Binder design against Lipocalin-5 1 from Amblyomma

This site on the tick protein Lipocalin-5 1 mixes nonpolar side chains on a short helix and several strands with loops rich in polar groups. A helical minibinder of 77 residues has to cover the greasy surface while leaving those groups partners or access to water. All structures and binding changes here are computed, not measured.

Target sequence: MNFITLLWLLTALAFRSSCGNETDIDAPVDALRAIASVPKFVLLVATVDIPMLECLTADLTAFDASAGTATYIWHIGGQDGQKQQDFPVHYVLSKGSDRGVAFMNADTSNPIPAQVVYSDYKSCLISKMYPGSQEVCFLWVSPETVAAVPEACTTAMKDKCGGGVVLYKDDTCK

Starting binder: MVEEVLKKLEEKKKDLPEGFDAELLERVLKLLKKEMEKPDDPNKKIAIEFYAQLANAIIVSSSGSGEEALAEFLKEK

In silico complex, binder last:
């Protein structure tokens, strides 16, 4: 074994030790990227049992990454012969951040702090919201994955939020 | 205090324009009243806060002035 081979081994070890790029820290979720990646959602699980949130779906209808703004239309479920009702939710998000505020319709007097705590940037997003003093967690999934949610999404919901109640059921949500 | 919020919302509802589609607002206020009658628990508190905020947001937006206020707020960002 020659001296050059030993030098390469020592250089590689020092690089790994000083790099820190394989870090144990989780980078914050890029909320704007998560929104841009999955423009349609079904609310599958929440840490609260609120009947009006059952069968809730959301569609992204406006998005401006440079301004950090997004608008979802919440399709509040039509269950048991009830008409589906649409309700806009507006988000203002910091660029490159996992955090922002939500506004219900045009009510700017009540900003709701929000944080995206997980996204795989393709099928699911977990958000925390603080209406008033209480924390609420939501697991949102794309419509294509609602029948077969990736284990990473459900594991993250358990790890970040302690799980919750299932709010979307195919046999009752139409 | 929650009764006062409900009373204020019911008074504001009376000032809605004739022909305003109040279907969602009526549903929300009905659910708010039902939650107020339940025994206290953490879920009840969150549900009351959600329904009250949703009702207020519907009312604020009924006049069109809410959309102007939102547009003005977004300019300040």
């Amino acid at each position: 074994m020659n001296f050059i081979t030993l030098l390469w081994l020592l250089t590689a070890l020092a690089f790994r030790s000083s790099c820190g790029n394989e870090t144990d820290i989780d980078a914050p979720v890029d909320a704007l990227r998560a929104i841009a990646s999955v423009p349609k959602f079904v609310l599958l699980v929440a840490t609260v049992d609120i009947p009006m949130l059952e069968c809730l779906t959301a569609d992204l209808t406006a998005f401006d990454a440079s301004a950090g703004t997004a608008t979802y239309i919440w399709h509040i479920g039509g269950q048991d012969g009830q008409k589906q009702q649409d309700f806009p939710v507006h988000y203002v998000l910091s660029k490159g951040s996992d955090r922002g505020v939500a506004f219900m319709n045009a009510d700017t007097s009540n900003p709701i702090p929000a944080q995206v705590v997980y996204s795989d940037y393709k099928s699911c997003l977990i958000s925390k919201m603080y209406p008033g003093s209480q924390e609420v967690c939501f697991l949102w999934v794309s419509p294509e994955t609602v029948a077969a949610v990736p284990e990473a999404c459900t594991t993250a919901m358990k790890d970040k939020c302690g799980g919750g109640v299932v709010l979307y059921k195919d046999d009752t949500c139409k | 205090m929650v009764e006062e919020v409900l009373k204020k919302l019911e008074e504001k509802k009376k000032d809605l324009p004739e022909g305003f589609d109040a279907e969602l607002l009526e549903r929300v206020l009905k659910l708010l009243k039902k939650e107020m009658e339940k025994p206290d628990d953490p879920n009840k508190k969150i549900a009351i806060e959600f329904y009250a905020q949703l009702a207020n947001a519907i009312i604020v937006s009924s006049s069109g002035s809410g959309e102007e206020a939102l547009a003005e707020f977004l300019k300040e960002k």

Every mutation is in the binder, and each mutant is compared with the parent, the best design so far.

1. Introduce L31→F + Q53→H and what you get is a predicted improvement in binding. On binder helix 2, L31 touches only target M52, while the broader phenylalanine also covers P51. On helix 3, H53 trades glutamine's hydrogen bond to target N110 for packing against N110, I112 and P131, plus a hydrogen bond to the P131 backbone. A polar ring plausibly suits this mixed surface, though either mutation could account for the gain. Both carry forward.

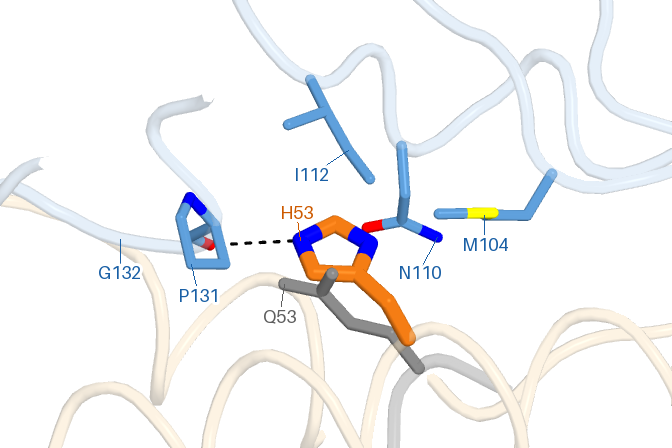
Q53→H beside target N110, I112 and P131, with the old side chain gray, the new one orange and target residues blue. These views use one predicted model apiece and draw its polar contacts as dashes; some don't hold up in repeat predictions, and the text doesn't count them.

2. In complex with the target, the F31→I mutant is predicted to have lower affinity. Isoleucine keeps target M52 but loses P51, suggesting that the flat ring covers this helix better than a shorter, branched side chain. The parent keeps F31.

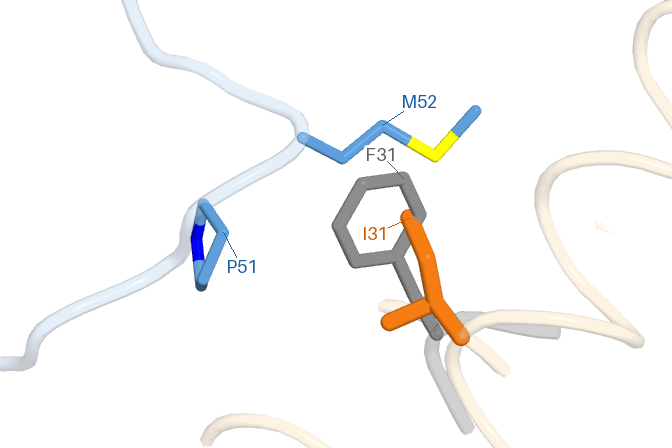
F31→I beside target P51 and M52.

3. After E49→D, the binder shows parity with the parent in computed affinity. The shorter acid on helix 3 gives up a hydrogen bond to the backbone of target G132 but packs against P131 and G132. That bond appears dispensable, and E49 stays.

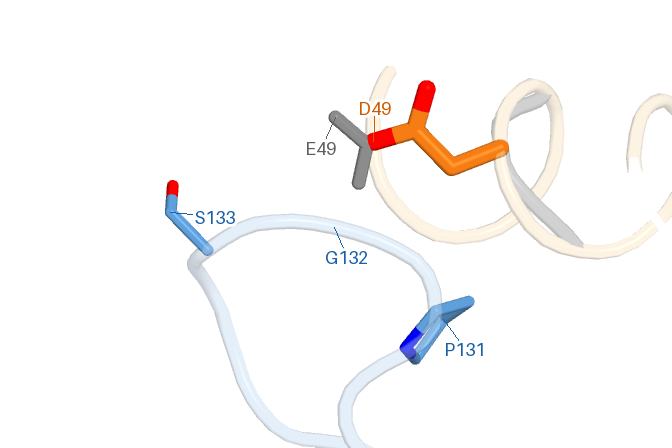
E49→D beside target P131, G132 and S133.

4. R27→V + F31→L greatly weakens predicted affinity. The mutant has no reliable bound arrangement, so its contacts cannot be read. In the parent, R27 on helix 2 hydrogen-bonds to target Q82, Q85 and the K83 backbone, which valine's side chain cannot do. Since the starting design docks with L31, losing arginine is the likelier cause, although it is not tested alone. Both mutations are dropped.

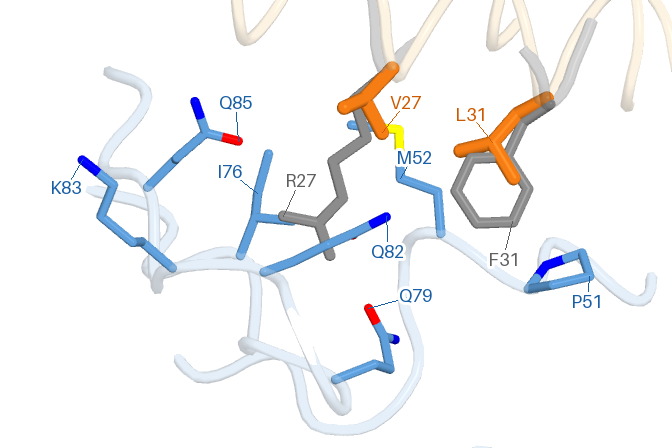
R27→V + F31→L laid onto the parent's pose, near target P51, M52, Q82, K83 and Q85.

5. Introduce A57→G and modelled binding improves. The alanine on helix 3 packs against target F87 and M104, whereas glycine only grazes M104 through D107. Elsewhere, binder L24, R27 and F50 pick up target I76, G77 and F138, respectively. Removing the methyl may let the helices settle differently, offsetting glycine's usual cost to helix stability. G57 carries forward.

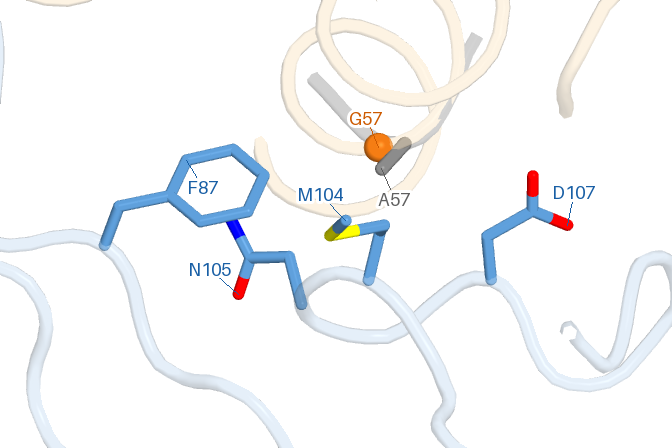
A57→G beside target F87, M104, N105 and D107.

6. For the complex, F50→W is computed to be affinity-neutral. Binder F50, on helix 3, lies against target I50, L53, W74, M104, P131 and F138. The larger indole loses L53 and adds I112, M129 and V136. This nonpolar patch seems to accept more bulk without rewarding it, and F50 stays.

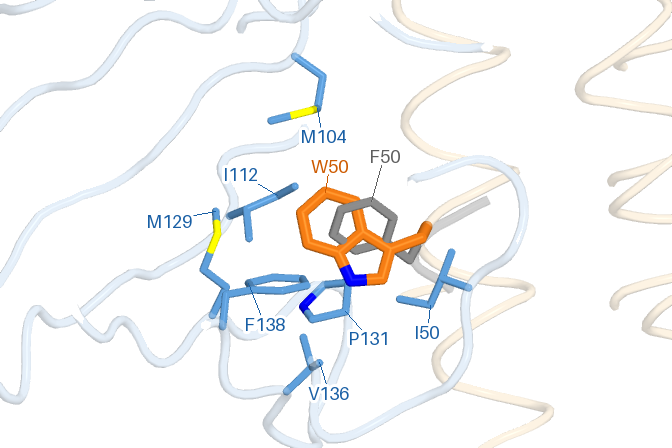
F50→W among target I50, M104, I112, M129, P131, V136 and F138.

7. After A71→V, expected affinity is level with the parent's. Alanine on helix 4 scarcely reaches target N110, while valine packs against it and forms a hydrogen bond through its own backbone. These contacts apparently add little, and the mutation is not kept.

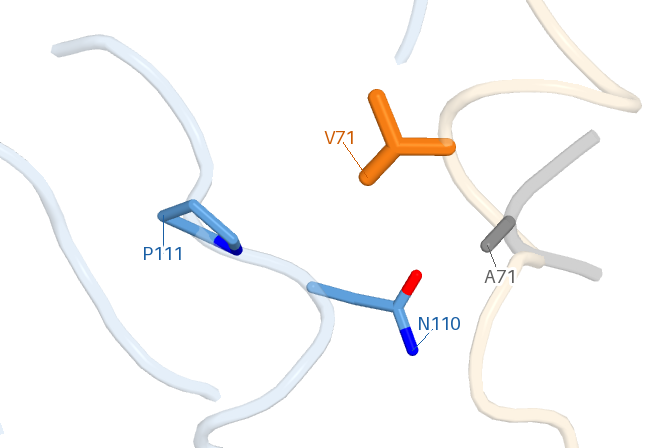
A71→V beside target N110 and P111.

8. L54→I + G57→I weakens predicted affinity for the target. On helix 3, I54 retains leucine's contacts with target F87 and M104, and I57 now presses on M104, D107 and N110. The binder shifts, losing contacts with target V48, I76 and G77 while making others. Crowding at position 57 is a reasonable inference, but branching at 54 could contribute too. The parent stands.

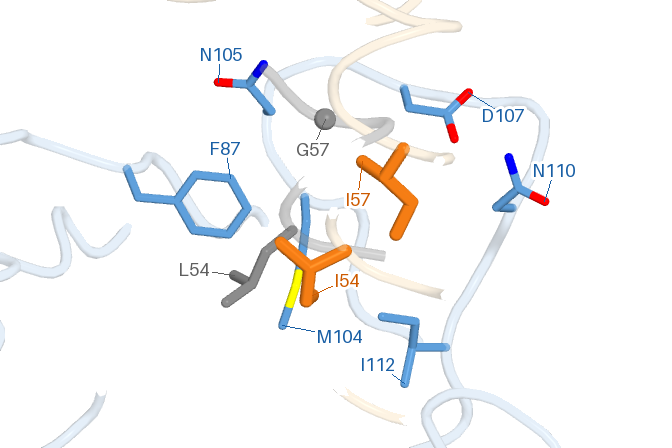
L54→I + G57→I beside target F87, M104, D107 and N110.

9. Introduce R27→Y + F50→I and the prediction is a decline in binding. Tyrosine packs against target M52, I76 and Q82 but lacks arginine's hydrogen bonds to Q79 and the G77 backbone. The binder's new isoleucine reaches only target I50 and P131. Polar bonding and nonpolar coverage shrink together, so the loss cannot be assigned to either. Neither mutation is kept.

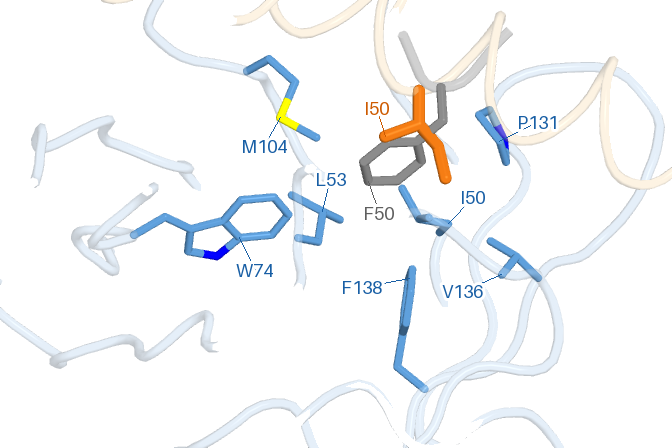
F50→I among target I50, L53, W74, M104, P131 and F138.

10. The A71→Q + K77→Y mutant is affinity-neutral in the modelled complex. Glutamine packs against target N110, while binder L70 loses that contact. At the binder's tail, K77 has no stable partner and tyrosine only brushes target S133. Both positions look peripheral, and the parent is unchanged.

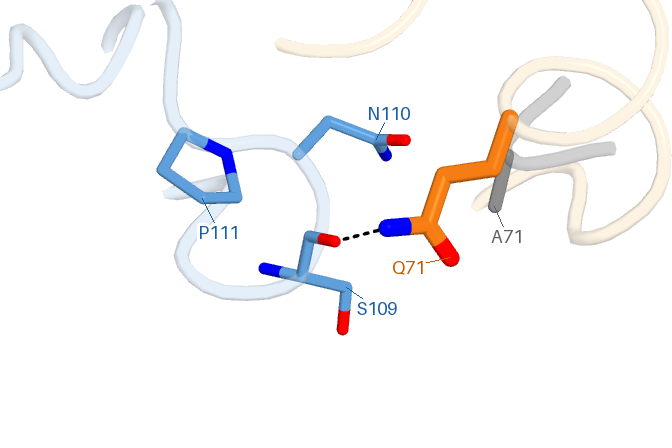
A71→Q beside target S109, N110 and P111.

11. After F50→V, predicted affinity stays on a par with the parent's. Valine keeps target I50 and P131 but gives up L53, W74, M104 and F138. Binder H53 picks up M104 and Y51 hydrogen-bonds to the target M52 backbone, which may compensate. A small side chain is tolerated here, pointing suspicion toward R27→Y in mutant 9. The parent retains F50.

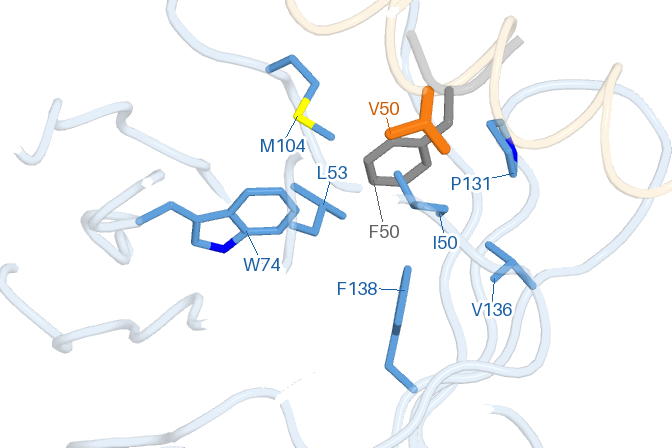
F50→V among target I50, L53, W74, M104, P131 and F138.

12. K44→I + G57→A leaves computed affinity about as it is. Position 44, on helix 3, makes no lasting target contact with either side chain. Alanine regains target F87 and M104, while binder I58 loses F87. The contacts do not explain why this reversal costs nothing apparent after the gain in mutant 5, so glycine's advantage may depend on context. Neither mutation carries forward.

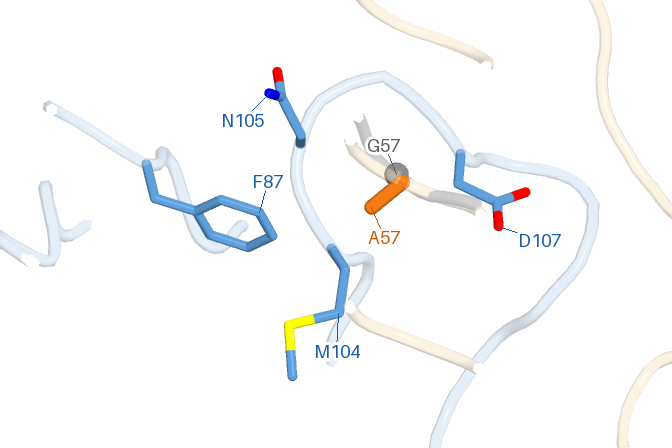
G57→A beside target F87, M104, N105 and D107.

13. Introduce F31→A + L70→A and there is no real shift in predicted binding. A31 keeps target M52 but loses P51, and position 70 on helix 4 moves from target N110 to A106. Binder F73 gains target F103 and T108, perhaps offsetting the losses. Contact with P51 is apparently not essential in this setting. The parent stays.

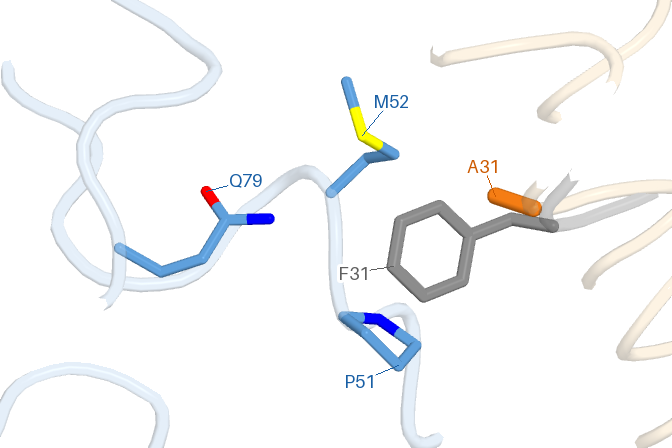
F31→A near target P51, M52 and Q79.

14. Against this target, F31→V + A71→Y is expected to be affinity-neutral. Valine touches only target M52, and Y71 hydrogen-bonds to target N110 through its backbone, which needs no aromatic ring. The contacts leave it unclear why isoleucine at 31 is penalized in mutant 2 while this pair is tolerated. Neither mutation is adopted.

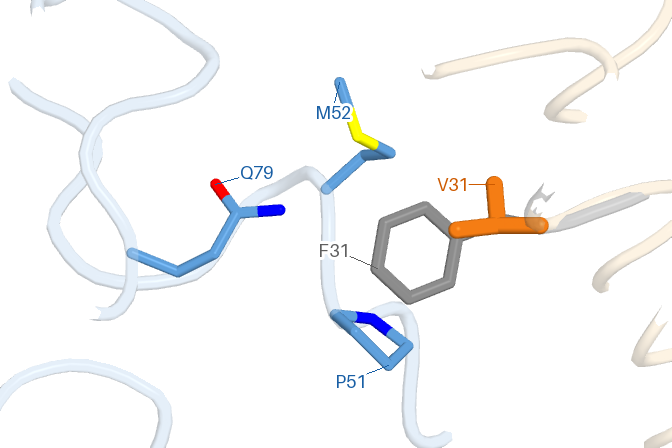
F31→V near target P51, M52 and Q79.

15. After F50→M + L54→M, the binder shows a predicted gain in affinity over the parent. Binder M50 keeps target I50, M104 and P131 but releases L53, W74 and F138. Binder M54 keeps F87 and exchanges M104 for M52 and L53, while binder F20 gains target Q85 and D86. Flexible, unbranched methionines may share this uneven surface better, though neither is tested alone. Both are kept.

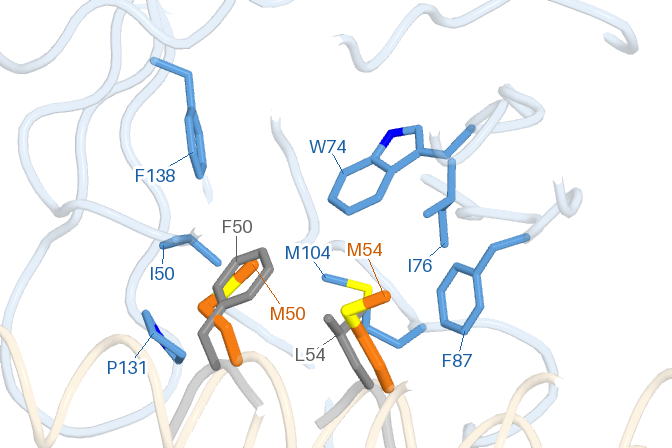
F50→M + L54→M among target I50, W74, F87, M104, P131 and F138.

The best design is mutant 15, carrying L31→F + F50→M + Q53→H + L54→M + A57→G. Its modelled interface is confident, and its predicted binding is far better than the starting design's.

Final binder: MVEEVLKKLEEKKKDLPEGFDAELLERVLKFLKKEMEKPDDPNKKIAIEMYAHMANGIIVSSSGSGEEALAEFLKEK

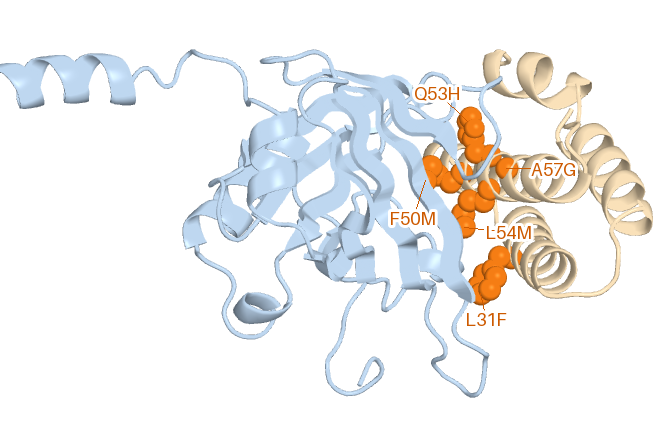
The final complex, with the target pale blue, the binder pale orange and side chains that differ from the start as orange spheres.

The predictions favor nonpolar cover over target I50, P51, M52, L53, F87 and M104, with hydrogen bonds to the surrounding loops. On binder helix 3, that means the methionine pair at 50 and 54, histidine at 53 against target P131, and glycine or perhaps alanine at 57. Position 50 tolerates a range of nonpolar sizes, so bulk alone is no advantage. On helix 2, they favor arginine at 27, within reach of target Q85 and the G77 and K83 backbones, and, less firmly, phenylalanine at 31 over P51 and M52.

The changes predicted to cost affinity are isoleucine at 31, paired isoleucines at 54 and 57, and both combinations that remove R27. The mutations tried at binder positions 44, 49, 70, 71 and 77 offer no computed advantage.